The target is an alpha/beta hydrolase family protein from Actinomycetes. Its binding site consists mostly of loops, with a few residues from helices, and the binder is a 118-residue nanobody.

Target sequence: MAGTRQILFIQGGGAGAHDEWDDKLFDSLKRELGDGYEVRYPRMPDEDDPSYARWSAAIRREMTALDDGAVVAGHSVGATILINALAERPPEPELRAIVLIAAPFVGAGGWPGDEFELPHDLGARLPQGVPVHVFHGLQDETAPPSHAALYARAIPHAQLHRLPGRDHQLDNDLSEVAKTISPNDLGPRHPGIAKSPQPS

Starting nanobody: EVQLLESGGGEVQPGGSLRLSCAASGFTFSKYWMHWYRQAPGKQREWVSTIASTGATAYAESVKGRFTISRDNAKNTLYLQMSSLRAEDTAVYYCARMQYVFGSGFVWGQGTLVTVKP

Predicted structure:
Amino acid sequence: MAGTRQILFIQGGGAGAHDEWDDKLFDSLKRELGDGYEVRYPRMPDEDDPSYARWSAAIRREMTALDDGAVVAGHSVGATILINALAERPPEPELRAIVLIAAPFVGAGGWPGDEFELPHDLGARLPQGVPVHVFHGLQDETAPPSHAALYARAIPHAQLHRLPGRDHQLDNDLSEVAKTISPNDLGPRHPGIAKSPQPS
Amino acid sequence: EVQLLESGGGEVQPGGSLRLSCAASGFTFSKYWMHWYRQAPGKQREWVSTIASTGATAYAESVKGRFTISRDNAKNTLYLQMSSLRAEDTAVYYCARMQYVFGSGFVWGQGTLVTVKP
């Protein structure tokens, strides 16, 4: 439908990420956006052992099915892989926005390099003219809140959203994310806080 | 089954040094990224340092140049060499195994207390 807009939401890693942890983020996003949006939540391969090669290939396949004007969003390691895949080569659809949620920064100043290491010229490699939004909870005990600033430095046009009192799951409440995606199209508000245990 | 046992904590004067160890068991240690975190009284747990499976390292700005993370894959042991210790380094230090931030991939040890006397 011409009025339906698409969001591709990429899960984080670890056993249970898709069905026990990030399904609550997906549900919050669907609820907050309401009618007019289709949120796609594909299952990533081997979620308990993510690899850049397998995940980036899956993400690119999912992107080929998106209409122009779609939003791509990722949580945690899914966000790191998503932004790295977009930097590696341009997406087929014209994206309306890129959203990174609680994303670890792999590179200088953040976590050490591995197959997920971000290029040093990250911002210059991203699709030109596409807004980037970085969300991070200030109470995140897993992915350090300081990594959000590293993304803002690496992507000079990115808008940084630091959320006080929120954990790695943003307390299962993506209302701020939904507002950024669709400031005029938000669905009914949902309190979003549920069973989002910290790793400890 | 997965176990992380920290040791080496204790009391030290400002400017002093300590070496923390974390004995790991129940998994293939060499395949995992390993971390040190710490928690001061009344504060949230904060990241200190990470060593990747490749041996690449990273540090929080507050400890850079003073702390050194290392691993011995043959002994399944993670280390944190701390030097030039300050009062603000007083905390319970935790060893953590992480593959990908979530689920069964992120496991904490029980912690070891480091106290830097004023």

All structures and binding effects described here are computed, not measured. Residues are numbered sequentially along each chain, not by an antibody scheme.

At the start, binder W33, H35, W47, A58, M98 and V101 gather around target W111, while the nanobody's second binding loop, CDR2, rests on target P112. Framework residues Y37, Q44 and R45 hydrogen-bond to the target loop spanning L138 to T142.

## Trial 1: Positions 58 and 102

What do the binder mutations A58→M and F102→R do to the starting design?

Prediction: They are expected to hurt. A58 originally sits against target W111 and P112, and F102 against target H168 and Q169. The variant has no reliable pose, so crowding by methionine or a poorly accommodated arginine charge are only possible explanations.

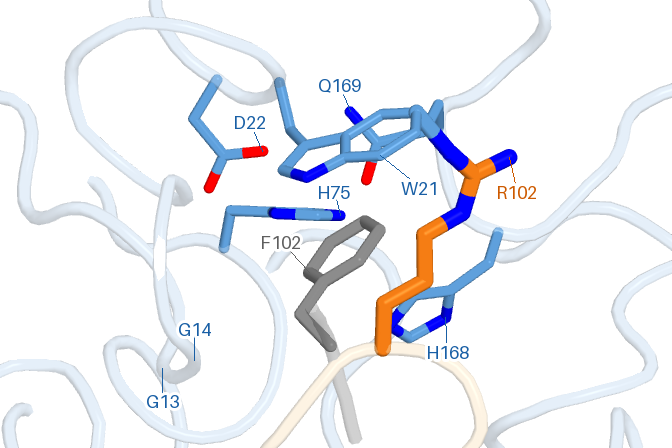
F102→R near target W21, H168 and Q169, with the old side chain gray, the new one orange and target residues blue. Throughout, dashed lines are the polar contacts of just the one model drawn; a bond that most other predictions lack is treated as absent in the text.

## Trial 2: Two tryptophans and a leucine

How does the starting design fare with A52→W, Y100→L and G103→W?

Prediction: It becomes a far poorer predicted binder. Beforehand, A52 meets target P112, Y100 lies against target V77 and F116, and G103 grazes target W21. Two bulky rings may not fit where such small residues sit, though the new contacts are uncertain.

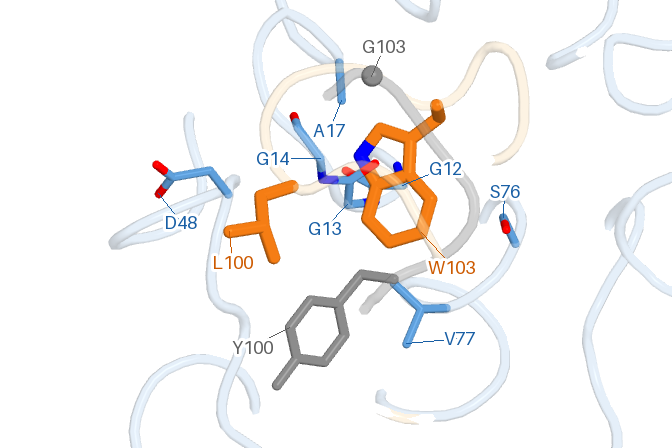
G103→W and Y100→L, laid onto the earlier pose, near target G13, D48 and V77.

## Trial 3: Two valines and a histidine

What follows from H35→V, T54→H and M98→V?

Prediction: The combination is computed to be unfavorable. H35 and M98 both contact target W111 in the starting design, while T54 only skims target G113 and D114. Shorter valines might leave the tryptophan less covered, but no dependable structure confirms this.

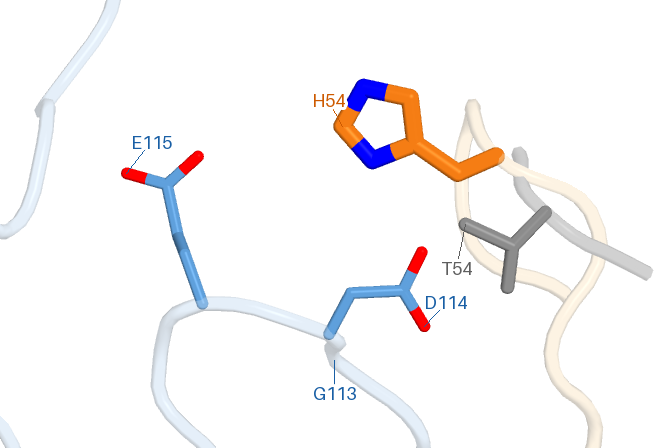
T54→H beside target G113, D114 and E115.

## Trial 4: Positions 33 and 58

Do W33→F and A58→D help or hurt?

Prediction: The pair is predicted to impair binding severely, and its placement is unresolved. W33 originally touches target V106, W111 and D114 and hydrogen-bonds to D114, which a phenylalanine side chain cannot do. Aspartate at 58 would also bring a charge beside the largely nonpolar target W111 and P112.

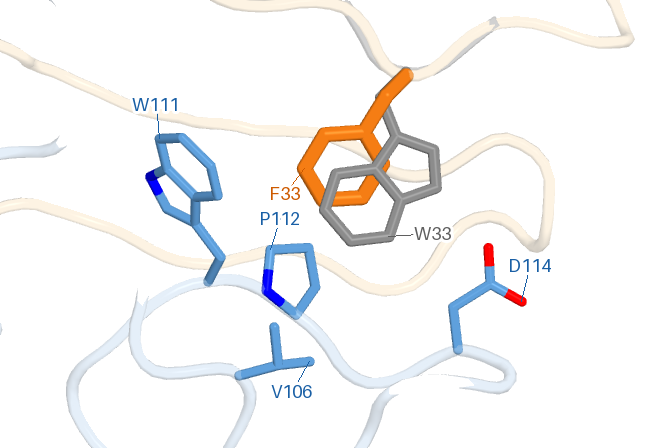
W33→F, laid onto the earlier pose, among target V106, W111, P112 and D114.

## Trial 5: Within CDR2

What is the effect of A52→Q with T57→L?

Prediction: This variant is a poorer predicted binder than the start. Target P112 sits against A52 and just within reach of T57. Larger side chains may crowd that proline, although the variant cannot be positioned with confidence.

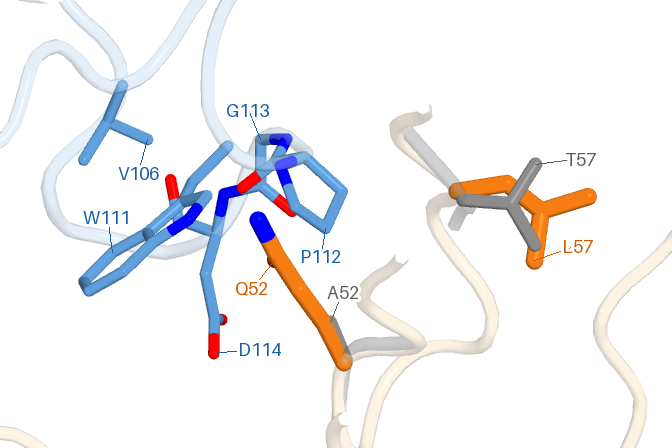
A52→Q and T57→L, laid onto the earlier pose, near target W111, P112 and G113.

## Trial 6: Three neighbors in CDR3

How do Y100→W, V101→H and F102→H compare with the original residues?

Prediction: Expected binding is about the same, and the mutations are not kept. W100 retains target V77 and trades target F116 for P50. H101 leaves target W111 and merely brushes G13, while H102 moves from target H168 and Q169 to W21. The new contacts may roughly offset the lost ones.

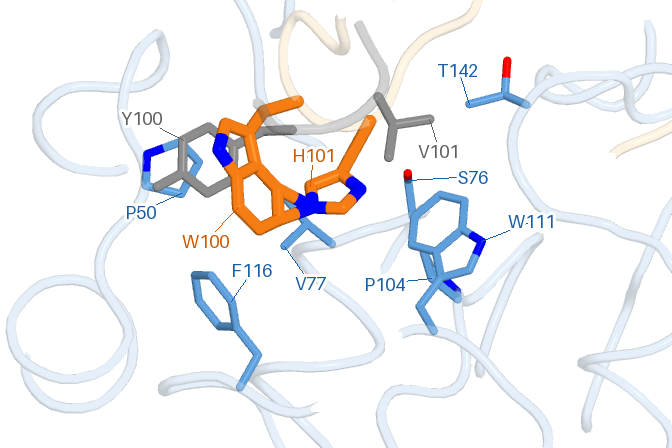
Y100→W and V101→H near target P50, V77, W111 and F116.

## Trial 7: Positions 99 and 100

What happens with Q99→F and Y100→V?

Prediction: The pair is predicted to be harmless but no help. Q99 scarcely reaches target D48 and D49, whereas F99 settles against target P50 and V77. V100 makes no lasting contact, so the new ring may stand in for the lost tyrosine. The start remains the best design so far.

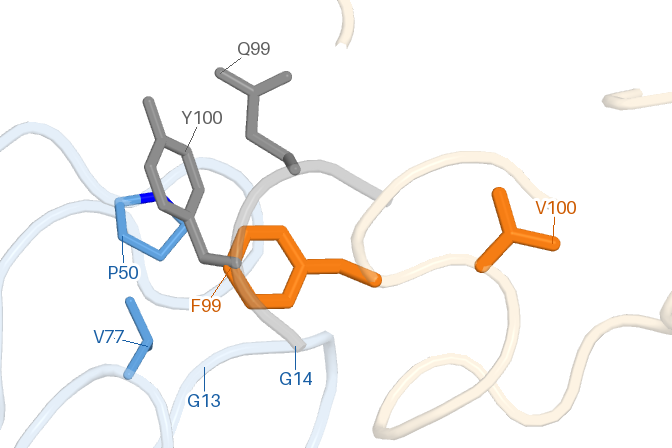
Q99→F and Y100→V near target P50 and V77, with the old binder laid onto the new pose.

## Trial 8: Positions 35 and 100

Does binding change with H35→M and Y100→F?

Prediction: These mutations are predicted to be harmful. They remove a histidine ring from beside target W111 and the hydroxyl from the tyrosine lying on target V77 and F116. Without a trustworthy pose, the contacts cannot explain the decline.

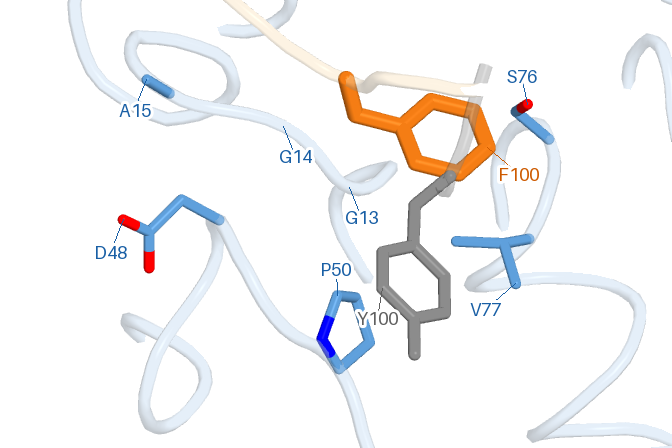
Y100→F, laid onto the earlier pose, near target D48, P50 and V77.

## Trial 9: Positions 58 and 100

What comes of A58→G together with Y100→S?

Prediction: The result is a far better predicted binder and becomes the best design so far. G58 only brushes target G110 and P112. S100 gives up target V77 and F116 to lie against G14 and D48, hydrogen-bonding to the D48 backbone.

The nanobody shifts, bringing binder W47 onto target G110 and binder F102 onto target V77 and W111. Smaller side chains plausibly let these existing rings find better seats, but neither mutation can be credited alone.

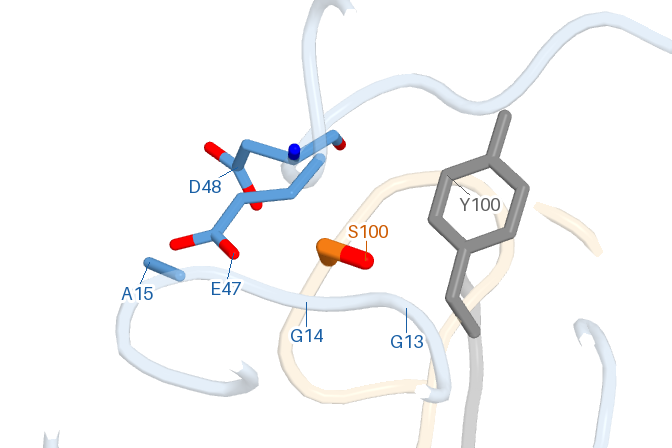
Y100→S near target G14, A15 and D48, with the old binder laid onto the new pose.

## Trial 10: Positions 59 and 103

With G58 and S100 carried forward, what do Y59→K and G103→L do?

Prediction: They are computed to be roughly neutral and are not adopted. Either residue at 59 only grazes target G109 and G110, and position 103 also stays peripheral. Binder S104 loses hydrogen bonds to target G13 and S76, and binder S100 its packing on target D48. The contacts do not show why this costs so little.

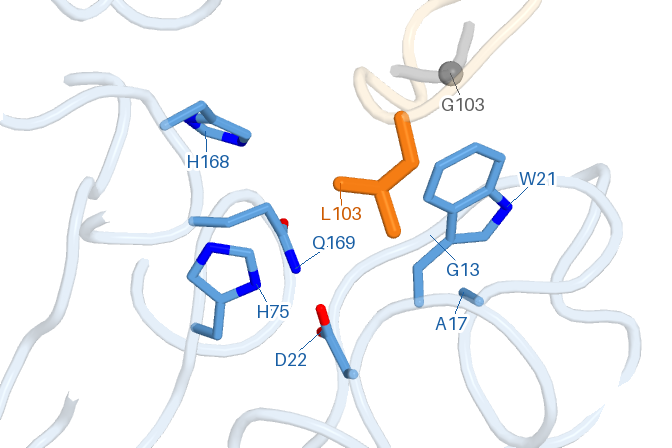
G103→L near target G13, W21 and H168, with the old binder laid onto the new pose.

## Trial 11: Adjacent CDR2 residues

How does the best design so far respond to T57→F and G58→K?

Prediction: The pair is expected to hurt greatly. F57, like threonine, hardly reaches target P112. K58 presses on target W111 and P112, and binder F102 gains target V106. More contact need not be better: a long, charged side chain may suit this nonpolar spot poorly.

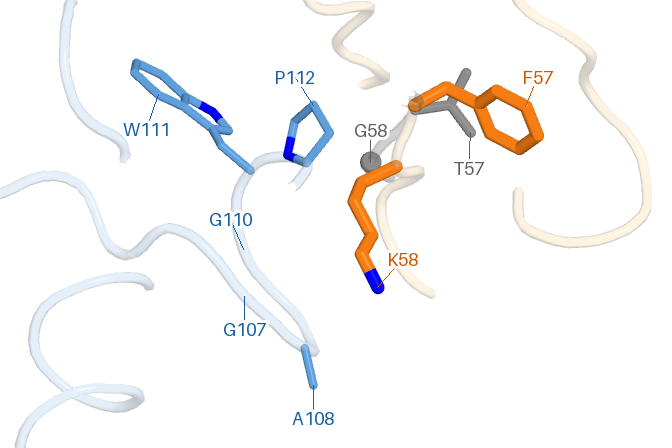
G58→K and T57→F beside target G110, W111 and P112.

## Trial 12: Positions 59 and 100

Are Y59→L and S100→K favorable or unfavorable?

Prediction: Together they are computed to be unfavorable. Position 59 keeps its faint touch on target G109 and G110. K100 loses serine's hydrogen bond to target D48 and only skims that area, while binder S104 loses its bonds to target G13 and S76. Lysine may be too long to nestle where serine does.

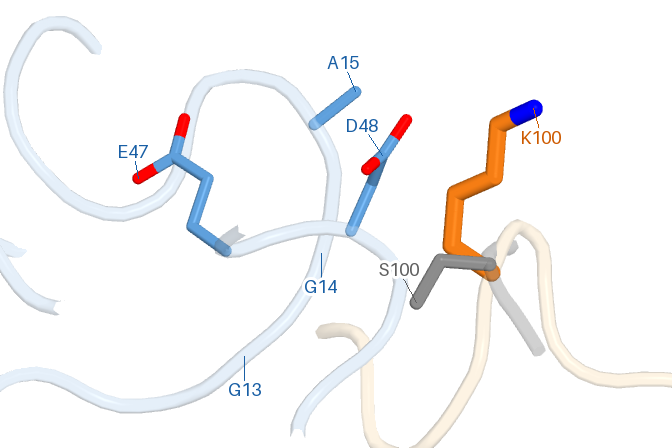
S100→K near target G14, A15 and D48.

## Trial 13: Positions 52, 100 and 104

Where do A52→V, S100→P and S104→T leave the design?

Prediction: It is a much poorer predicted binder. V52 packs against target P112 and T104 against target W21, but the hydrogen bonds from 100 and 104 disappear, and P100 has no stable contact. Binder W33, W47 and F102 also lose some packing. Proline, which restricts the backbone and cannot donate a hydrogen bond, may reshape CDR3.

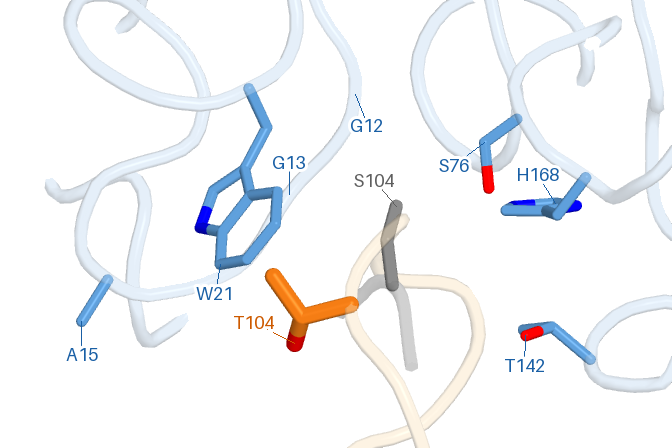
S104→T near target G13, W21 and S76.

## Trial 14: Positions 54, 102 and 106

What results from T54→W, F102→M and F106→Q?

Prediction: The set is predicted to be very harmful. In the best design so far, F102 touches target V77, W111 and F116, F106 touches target W111 and T142, and T54 grazes target D114. Losing both phenyl rings could weaken nonpolar packing, though no credible pose emerges to show it.

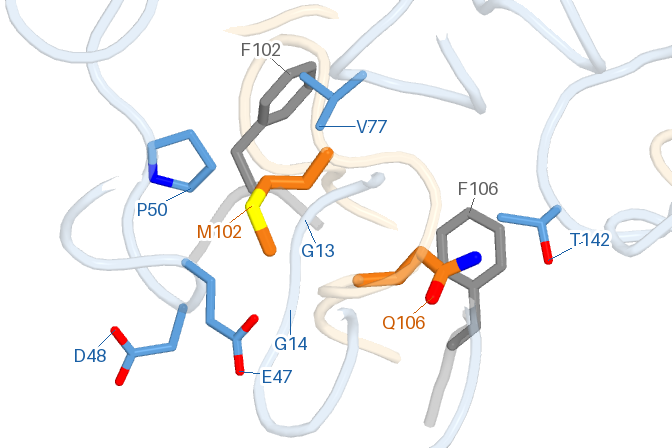
F102→M and F106→Q near target P50, V77 and T142.

## Trial 15: Positions 57 and 106

How do T57→Y and F106→P affect binding?

Prediction: They are predicted to impair it. Y57 stays at the fringe of target P112, while P106 exchanges target W111 and T142 for E141. The nanobody shifts, and binder R45 gains a salt bridge to target E141. That apparently fails to repay the losses, including binder Y37's hydrogen bond to target T142 and binder M98's contact with target W111.

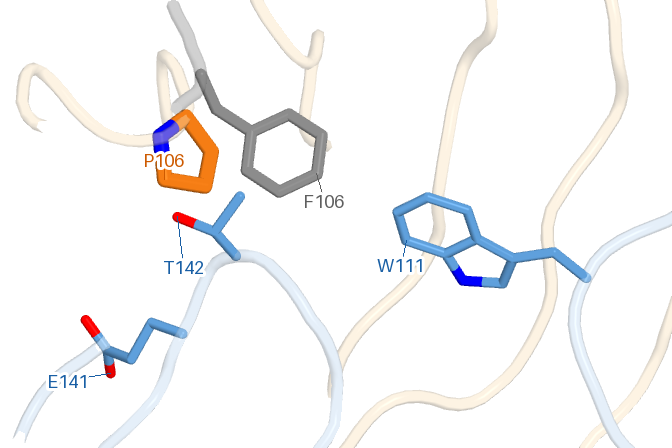
F106→P beside target W111, E141 and T142.

## Trial 16: Positions 56, 99 and 100

What about A56→G, Q99→R and S100→F?

Prediction: This combination is expected to hurt. Positions 56 and 99 remain marginal, with arginine forming no salt bridge to target D48. F100 gives up the hydrogen bond to D48 and lands on target F116, while binder F102 loses target V77 and F116. The two binder rings may compete for one patch.

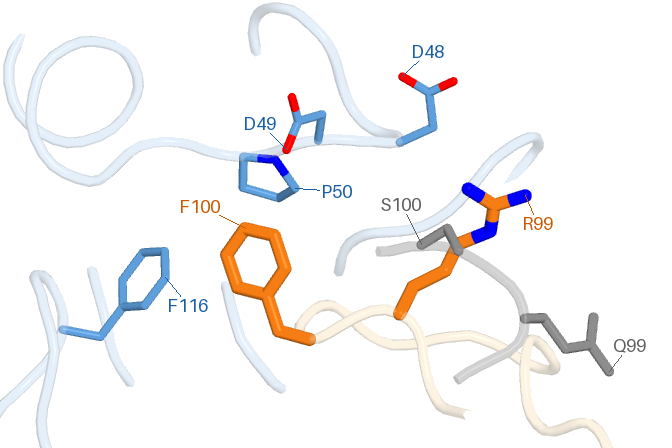
S100→F and Q99→R near target D48, P50 and F116, with the old binder laid onto the new pose.

## Trial 17: Positions 54, 98 and 104

What is the effect of T54→S, M98→F and S104→L?

Prediction: The set is predicted to improve binding and is kept. S54 still just brushes target D114, and F98 meets target W111 with an aromatic ring. L104 loses serine's hydrogen bond to target S76 but keeps the backbone bond to G13 and packs against target G14, A15, A17 and W21.

Binder R45 gains a salt bridge to target E141, and binder S100 and F102 gain hydrogen bonds to the backbones of target A15 and G14, respectively. Added nonpolar packing and these polar links probably contribute, though no single mutation is isolated.

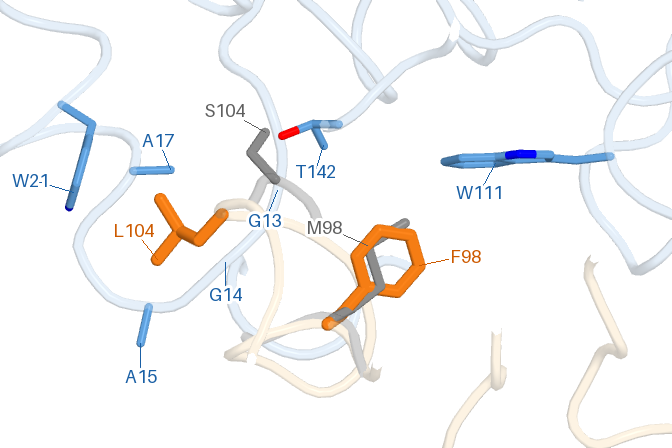
S104→L and M98→F near target G13, A17, W21 and W111.

## The resulting design

The overall best design, from trial 17, carries T54→S, A58→G, M98→F, Y100→S and S104→L. It is a far better predicted binder than the start, with a confidently modelled interface.

Final nanobody: EVQLLESGGGEVQPGGSLRLSCAASGFTFSKYWMHWYRQAPGKQREWVSTIASSGATGYAESVKGRFTISRDNAKNTLYLQMSSLRAEDTAVYYCARFQSVFGLGFVWGQGTLVTVKP

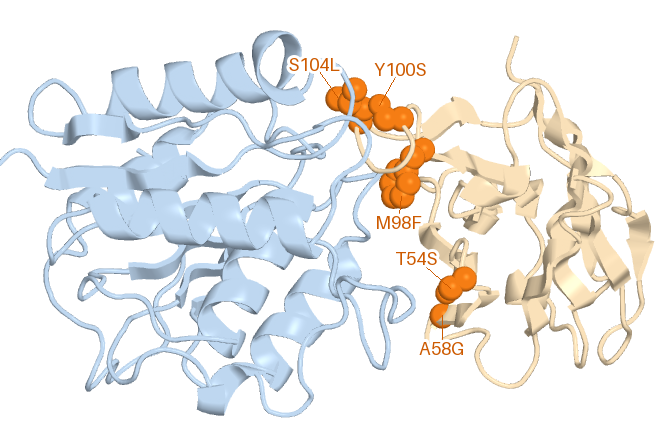
The whole final complex, with the target pale blue, the binder pale orange and side chains that differ from the start as orange spheres.

## What this target wants from a binder

The predictions favor rings around target W111, supplied by binder W33, H35, W47, F98 and F102, with F102 also covering target P50 and V77. Binder Y37, Q44, R45 and F106 hold the target's L138 to T142 loop through hydrogen bonds, a salt bridge and packing.

Along target G13 to A15, the favored CDR3 hydrogen-bonds to the backbone, using a small polar serine at 100 and its own backbone at 102 and 104. A nonpolar leucine at 104 reaches target A17 and W21. Beside target P112, small residues fare best: alanine at binder 52 and glycine at 58.

The predictions argue against enlarging binder 52 or 58, replacing S100 with lysine, proline or phenylalanine, and giving up W33, H35, F106 or, once it sits on target W111, F102. Every trial combines mutations, so these preferences for individual positions remain inferences.